Engineer: What is the target?

Analyst: A bacterial transcriptional regulator, the AbiEi antitoxin of a type IV toxin-antitoxin system. The site is a mostly helical patch toward its C-terminus. All structures and binding outcomes here are computed, with none measured experimentally.

Engineer: The target sequence is: MKQLQETGRLKKLSRGLYYVPRQSAYGALPPDDRKLVAAFLRDDNFLLLSPASYNTLELGGTQLYNRTVVYNHKRHGRFTFGNRTFDFRMKPRFPRRLSHEFLIVDLLNNLDELAEEHEDLLRNAQLKAPTLDRRKLMQAASNFGTVATKQLVKKWLDV

The starting nanobody, numbered sequentially rather than by an antibody scheme, is: QVQLVESGGGLVQAGGSLRLSCAASGSVSDVLIEGWYRQAPGKQRELVATIILGDSIYYADSVKGRFTISRDNAKNTVYLQMNSLKPEDTAVYYCRHLLLQGKEFNGYWGQGTQVTVSS

Predicted structure:
């Protein structure tokens, strides 16, 4: 990310992307992630998954990602703005907002990105599934799950 | 009940190749995870490669690019093609399956096959 430091009035985040930094006793403040992504995409239609998003499921183990994932319709790839890295994943479909039901489905879709924890996470996700809204979980699997994820969630809930 | 039988281990020189096989028999259904672990003398068993939900594949960093896991559904057999073998790959290699049987996750291990890579 480039910064135009000579004046302090305008900072460059990437090619063609600028913001006016807020001033404080400790210097310029960074913009929040949602505003930054919206400006980069020139689009408000995206879903942010922070490194902590999966932790809200309370499945134990380590954090699943060390960078923010952005499901969106315009960009694919990893981009760094200042000291923050975003993993943009272009998807035809994703929900408007996060839910525990979607996060379970997304976890199952991406188990191969997890180190050696995938068996434990899979067991814990199965234990978590009955505590979620059954219809919302089936809908999330149907709308956003891989073939394997859909089949597994169906087996979890049909018994 | 499920039995897993590994084969294909042996002695090979560094830089060589081996192909391990894991034949599964018995009531094999709803396989969630199938893969390979290894254990060198005095070390803990470690994950090498796995097929997750019959779809995605994970490789440990130490073998990525050198090992390939695959499956033959008709034979209920999982393979580990090991290329560019190094002395540090020397271990007993174990086949592992995780199955969903009813509401329970049941894990099965093979008896292991020795791989020895000489320098």

Leu98 in the binder's CDR3 rests against target Glu119. Does L98P improve the binder?

Analyst: It appears not; predicted binding is far worse, with no reliable pose. Proline may distort the loop's backbone.

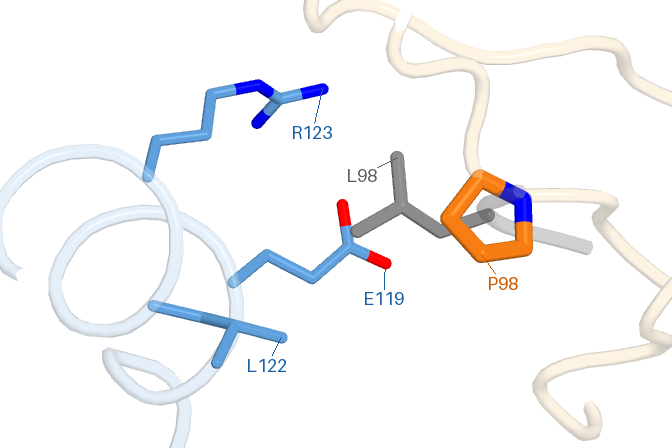
L98P overlaid on the earlier pose near target Glu119, Leu122 and Arg123, with the old side chain gray, the new orange and target residues blue. Throughout, dashed lines are the polar contacts of just the one model drawn; a bond that most other predictions lack is treated as absent in the text.

Engineer: CDR1's Ile33 contacts target His118, Glu119 and Leu122, and CDR3's Leu100 meets target Lys155. Does I33K/L100F loosen the hold?

Analyst: Yes, the predicted hold is greatly reduced, and the pose becomes uncertain. Either a buried charge or a bulky ring could be responsible.

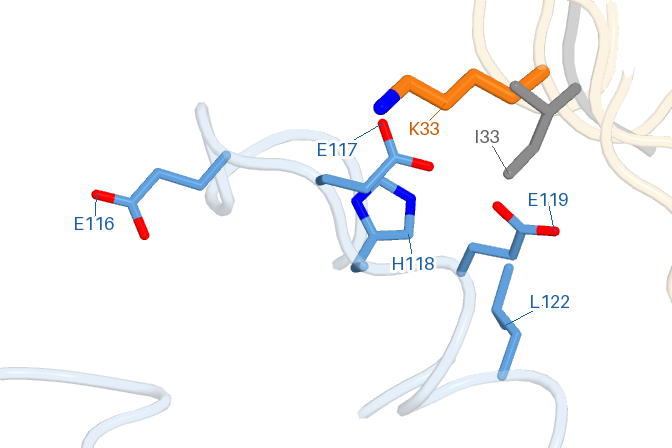
I33K near target His118, Glu119 and Leu122.

Engineer: CDR2's Thr50 only grazes target His118. Will T50F engage the target more strongly?

Analyst: No, far less strongly in the prediction, with no convincing placement. There is probably no room for a ring.

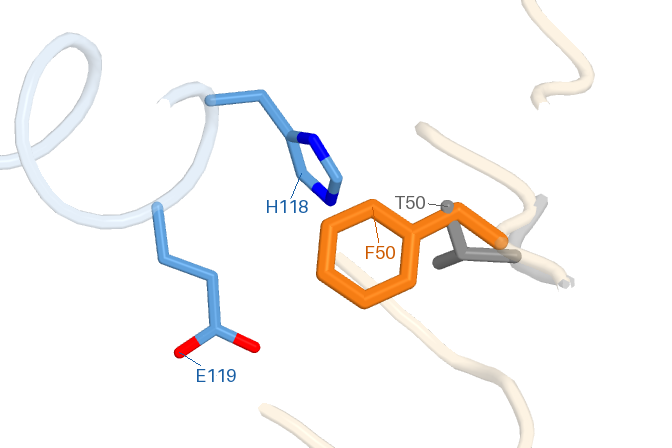
T50F overlaid on the earlier pose, near target His118 and Glu119.

Engineer: CDR2's Tyr58 lies against target Ala115 and His118. Does Y58Q weaken binding?

Analyst: Yes, it is predicted to. Glutamine hydrogen-bonds to the backbone of target Asp112, but the ring's contacts disappear, as does framework Leu47's contact with target Glu116. One hydrogen bond apparently cannot replace that packing.

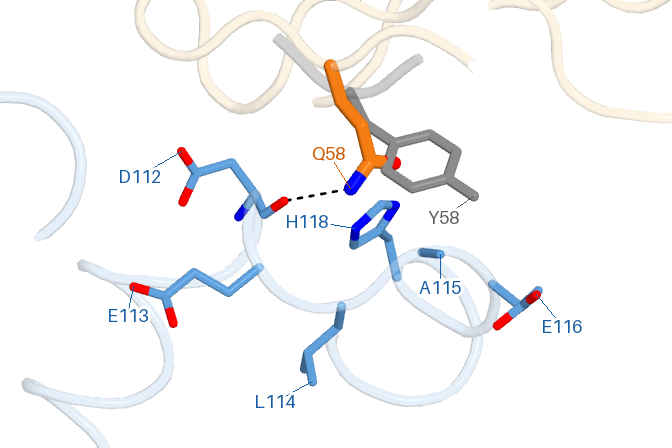
Y58Q near target Asp112, Ala115 and His118.

Engineer: Back at Thr50, on the edge of target His118, does the T50N mutant bind less or more avidly?

Analyst: More avidly, by prediction, and it becomes the current lead. Asn50 hydrogen-bonds to His118, and binder Arg96 now packs against target Glu119. A small polar group seems to fit where phenylalanine does not.

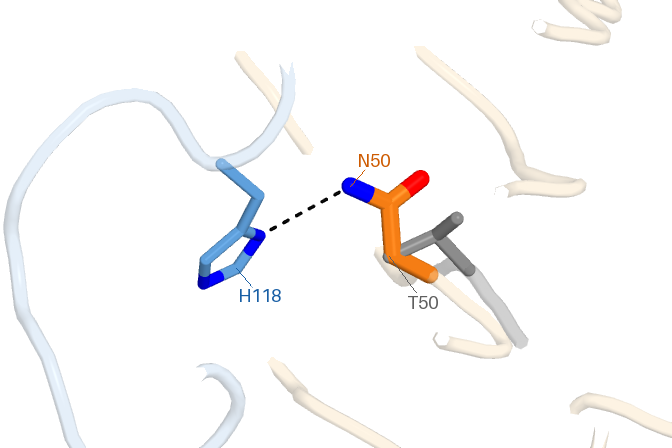
T50N beside target His118.

Engineer: Binder Tyr58 now contacts target Asp112 and His118. CDR3's Arg96 forms a salt bridge with target Glu119, close to the like-charged target Arg123. Is Y58F/R96K an improvement?

Analyst: It appears not; computed binding worsens. The packing and salt bridge survive, and the like charges separate, so the contacts don't explain the loss.

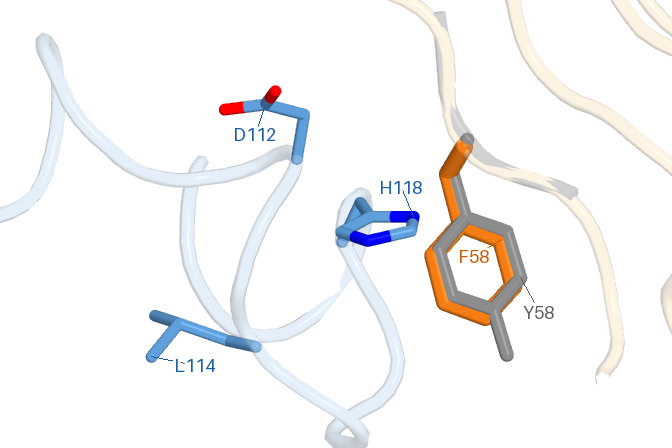
Y58F near target Asp112, Leu114 and His118.

Engineer: CDR1's Asp30 forms a salt bridge with target Lys155, while binder Leu100 now brushes target Gln126 and Leu152. Does D30E/L100R reduce the hold?

Analyst: Yes, sharply, in a prediction that yields no dependable pose. Glutamate may overreach, or arginine may be repelled by Lys155; the effects cannot be separated.

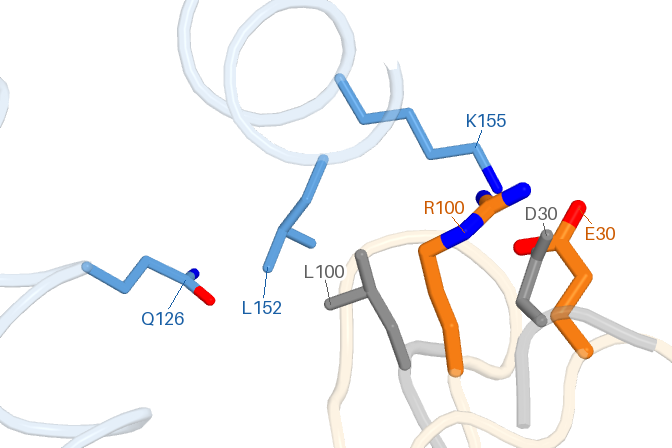
L100R and D30E overlaid on the earlier pose, near target Gln126, Leu152 and Lys155.

Engineer: CDR2's Leu53 touches target Leu152, and CDR3's Phe105 covers target Leu122, Arg123 and Gln126. Will L53G/F105L strengthen engagement?

Analyst: No, expected binding is much weaker and the placement is unresolved. Both edits remove nonpolar surface, so either could matter.

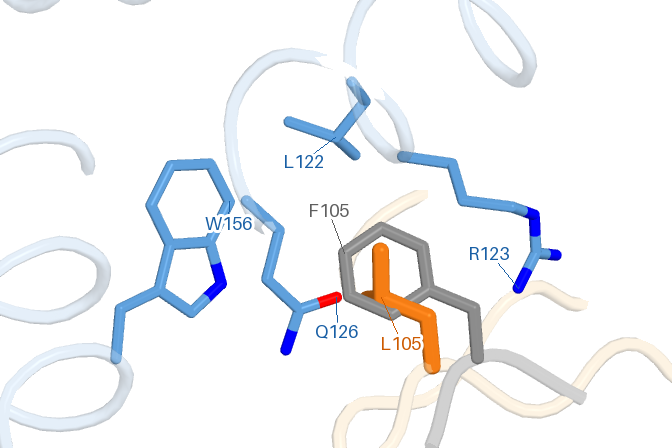
F105L near target Leu122, Arg123 and Gln126.

Engineer: Does R96V, replacing the binder arginine paired with target Glu119, weaken binding?

Analyst: Yes, severely, as modelled. The nanobody takes a different pose, with Val96 against target Leu29. The salt bridge likely helps anchor the original orientation.

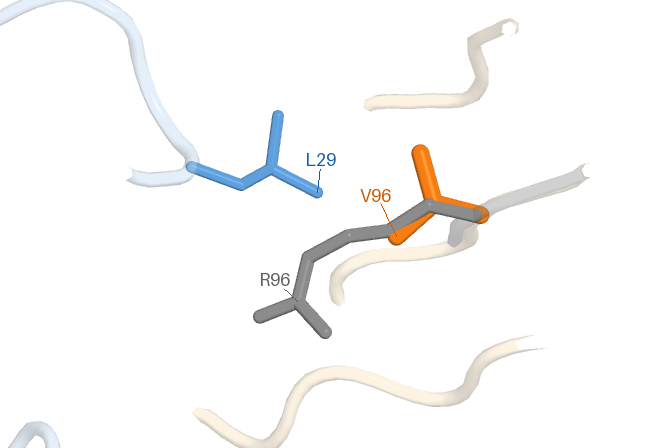
R96V near target Leu29, with the old binder overlaid on the new pose.

Engineer: Y58N replaces the binder ring lying on target Asp112 and His118. Is this mutant less or more avid than the current lead?

Analyst: Far less avid, by prediction. Asn58 reaches only Asp112. As with glutamine, losing the packing against His118 seems costly.

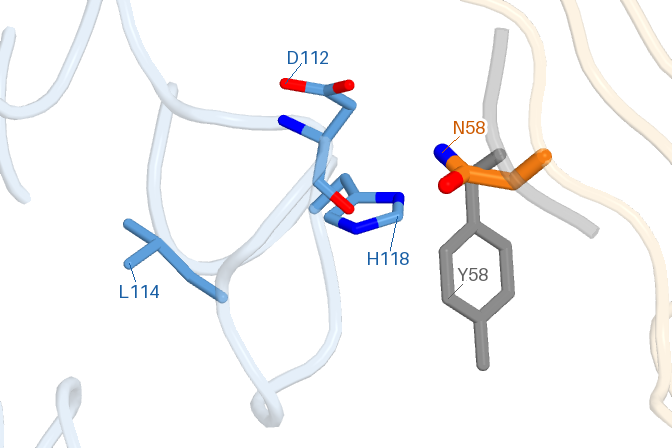
Y58N near target Asp112, Leu114 and His118.

Engineer: Binder Ile33 spans target His118, Glu119 and Leu122, while CDR3's Gly107 has no lasting contact. Does I33V/G107P help?

Analyst: It appears not; predicted binding declines. Val33 no longer reaches Leu122, though binder Arg96 is now clear of target Arg123. Pro107 makes no stable contact but could strain the loop, so either edit may contribute.

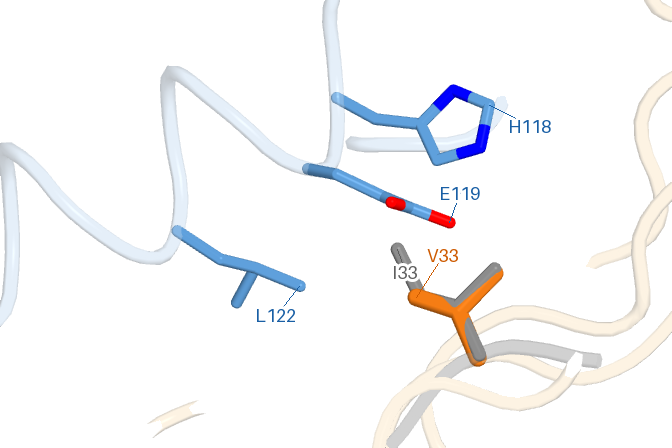
I33V near target His118, Glu119 and Leu122.

Engineer: CDR2's Asp55 has no consistent partner on the target. Does D55Q loosen the hold?

Analyst: No, the computed hold becomes firmer, making this the current lead. Gln55 hydrogen-bonds to target Thr146 and the backbone of target Leu108, and rests on target Ala148. Its longer reach and ability to donate hydrogen bonds probably explain the gain.

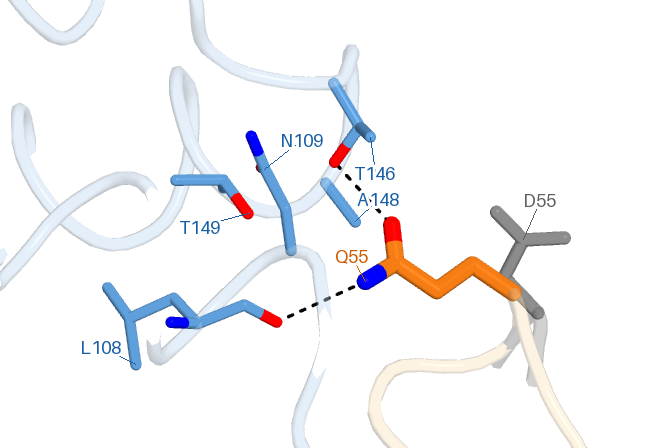
D55Q near target Leu108, Thr146 and Ala148.

Engineer: CDR3's Gln101 lacks a regular contact, and binder Phe105 still covers target Leu122, Arg123 and Gln126. Will Q101E/F105Q engage more strongly?

Analyst: Yes, the prediction is stronger, and this becomes the current lead. Gln105 keeps that packing and adds hydrogen bonds to Gln126 and the backbones of Leu122 and Arg123. Binder Leu32 gains contact with target Leu152, and binder Lys103 forms a salt bridge with target Asp158. The new bonds plausibly help, but Glu101, despite lacking a stable contact, may share the credit.

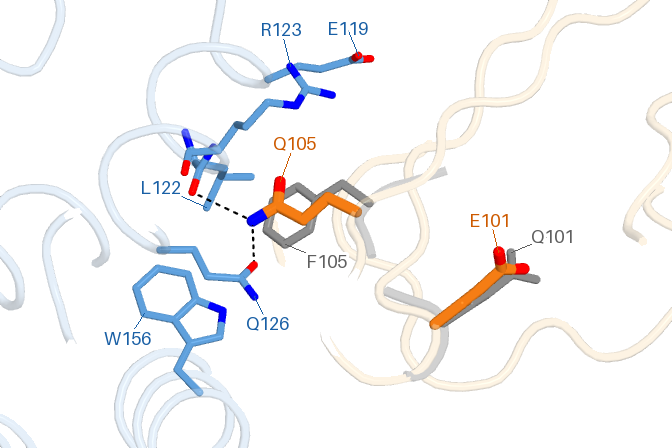
F105Q and Q101E, with target Leu122, Arg123 and Gln126.

Engineer: CDR2's Ile52 sits against target Leu111, Asp112 and His118. Does I52V weaken binding?

Analyst: Yes, in the prediction it does. Val52 misses Asp112, binder Tyr58 loses target Leu114, and the Lys103 salt bridge goes. One fewer carbon seems to loosen the wider fit.

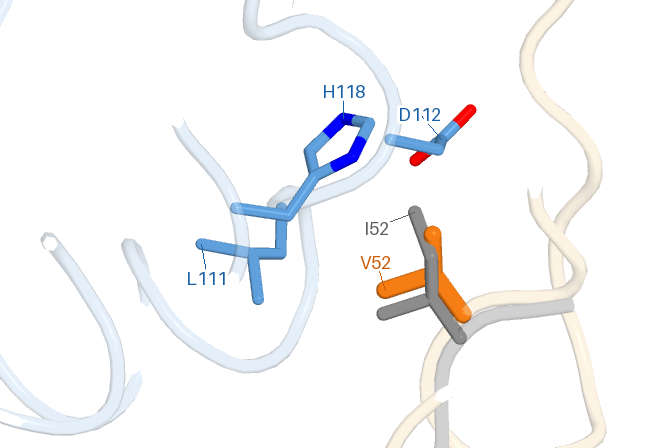
I52V near target Leu111, Asp112 and His118.

Engineer: CDR2's Ile57 only skims target Asp112. Does I57P bind less or more avidly?

Analyst: Less avidly, as computed. Pro57 has no lasting contact, and binder Ser56 leaves Asp112. Binder Gln55 trades target Thr146 and Ala148 for hydrogen bonds to the backbones of target Asn109 and Asp112, suggesting that proline reshapes the loop.

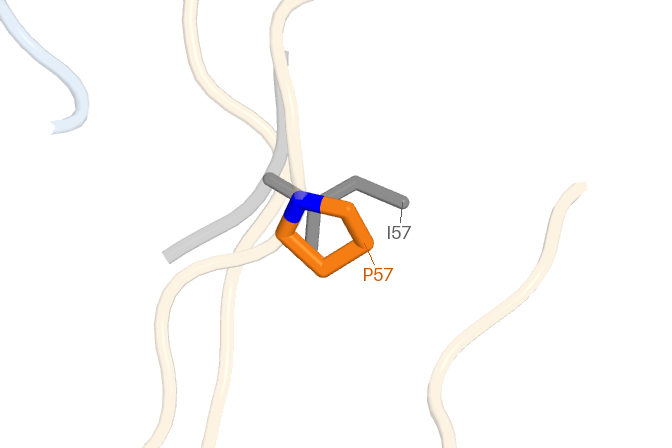
I57P, with no target residue close enough to draw.

Engineer: Which design is best overall?

Analyst: The one carrying T50N/D55Q/Q101E/F105Q, predicted to bind far better than the start, with a confidently modelled interface.

Its sequence is: QVQLVESGGGLVQAGGSLRLSCAASGSVSDVLIEGWYRQAPGKQRELVANIILGQSIYYADSVKGRFTISRDNAKNTVYLQMNSLKPEDTAVYYCRHLLLEGKEQNGYWGQGTQVTVSS

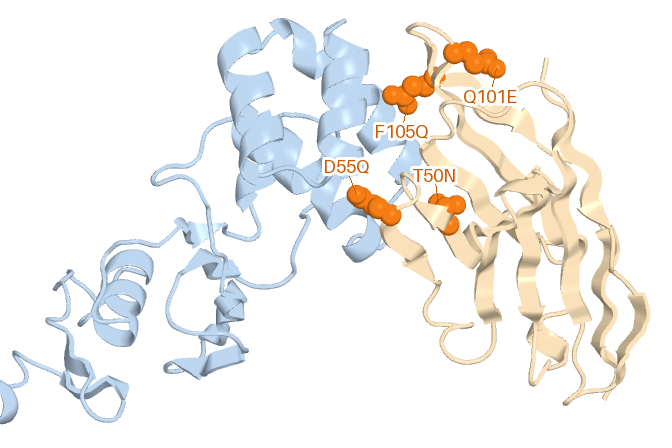
The final complex, target pale blue and binder pale orange, with side chains that differ from the start as orange spheres.

Engineer: What does this target want from a binder?

Analyst: The predictions favor close packing around target His118, from isoleucine at binder position 52, probably isoleucine at 33, and an aromatic ring at 58. They favor a positive charge at 96 facing target Glu119, and the best design also pairs binder Asp30 and Lys103 with target Lys155 and Asp158.

Amides suit places where they can reach a partner: binder Asn50 for target His118, Gln55 for target Leu108 and Thr146, and probably Gln105 for the target helix bearing Gln126. The predictions argue against bulk at binder position 50, shortening 52, amides at 58, valine at 96, and proline at 57 or 98.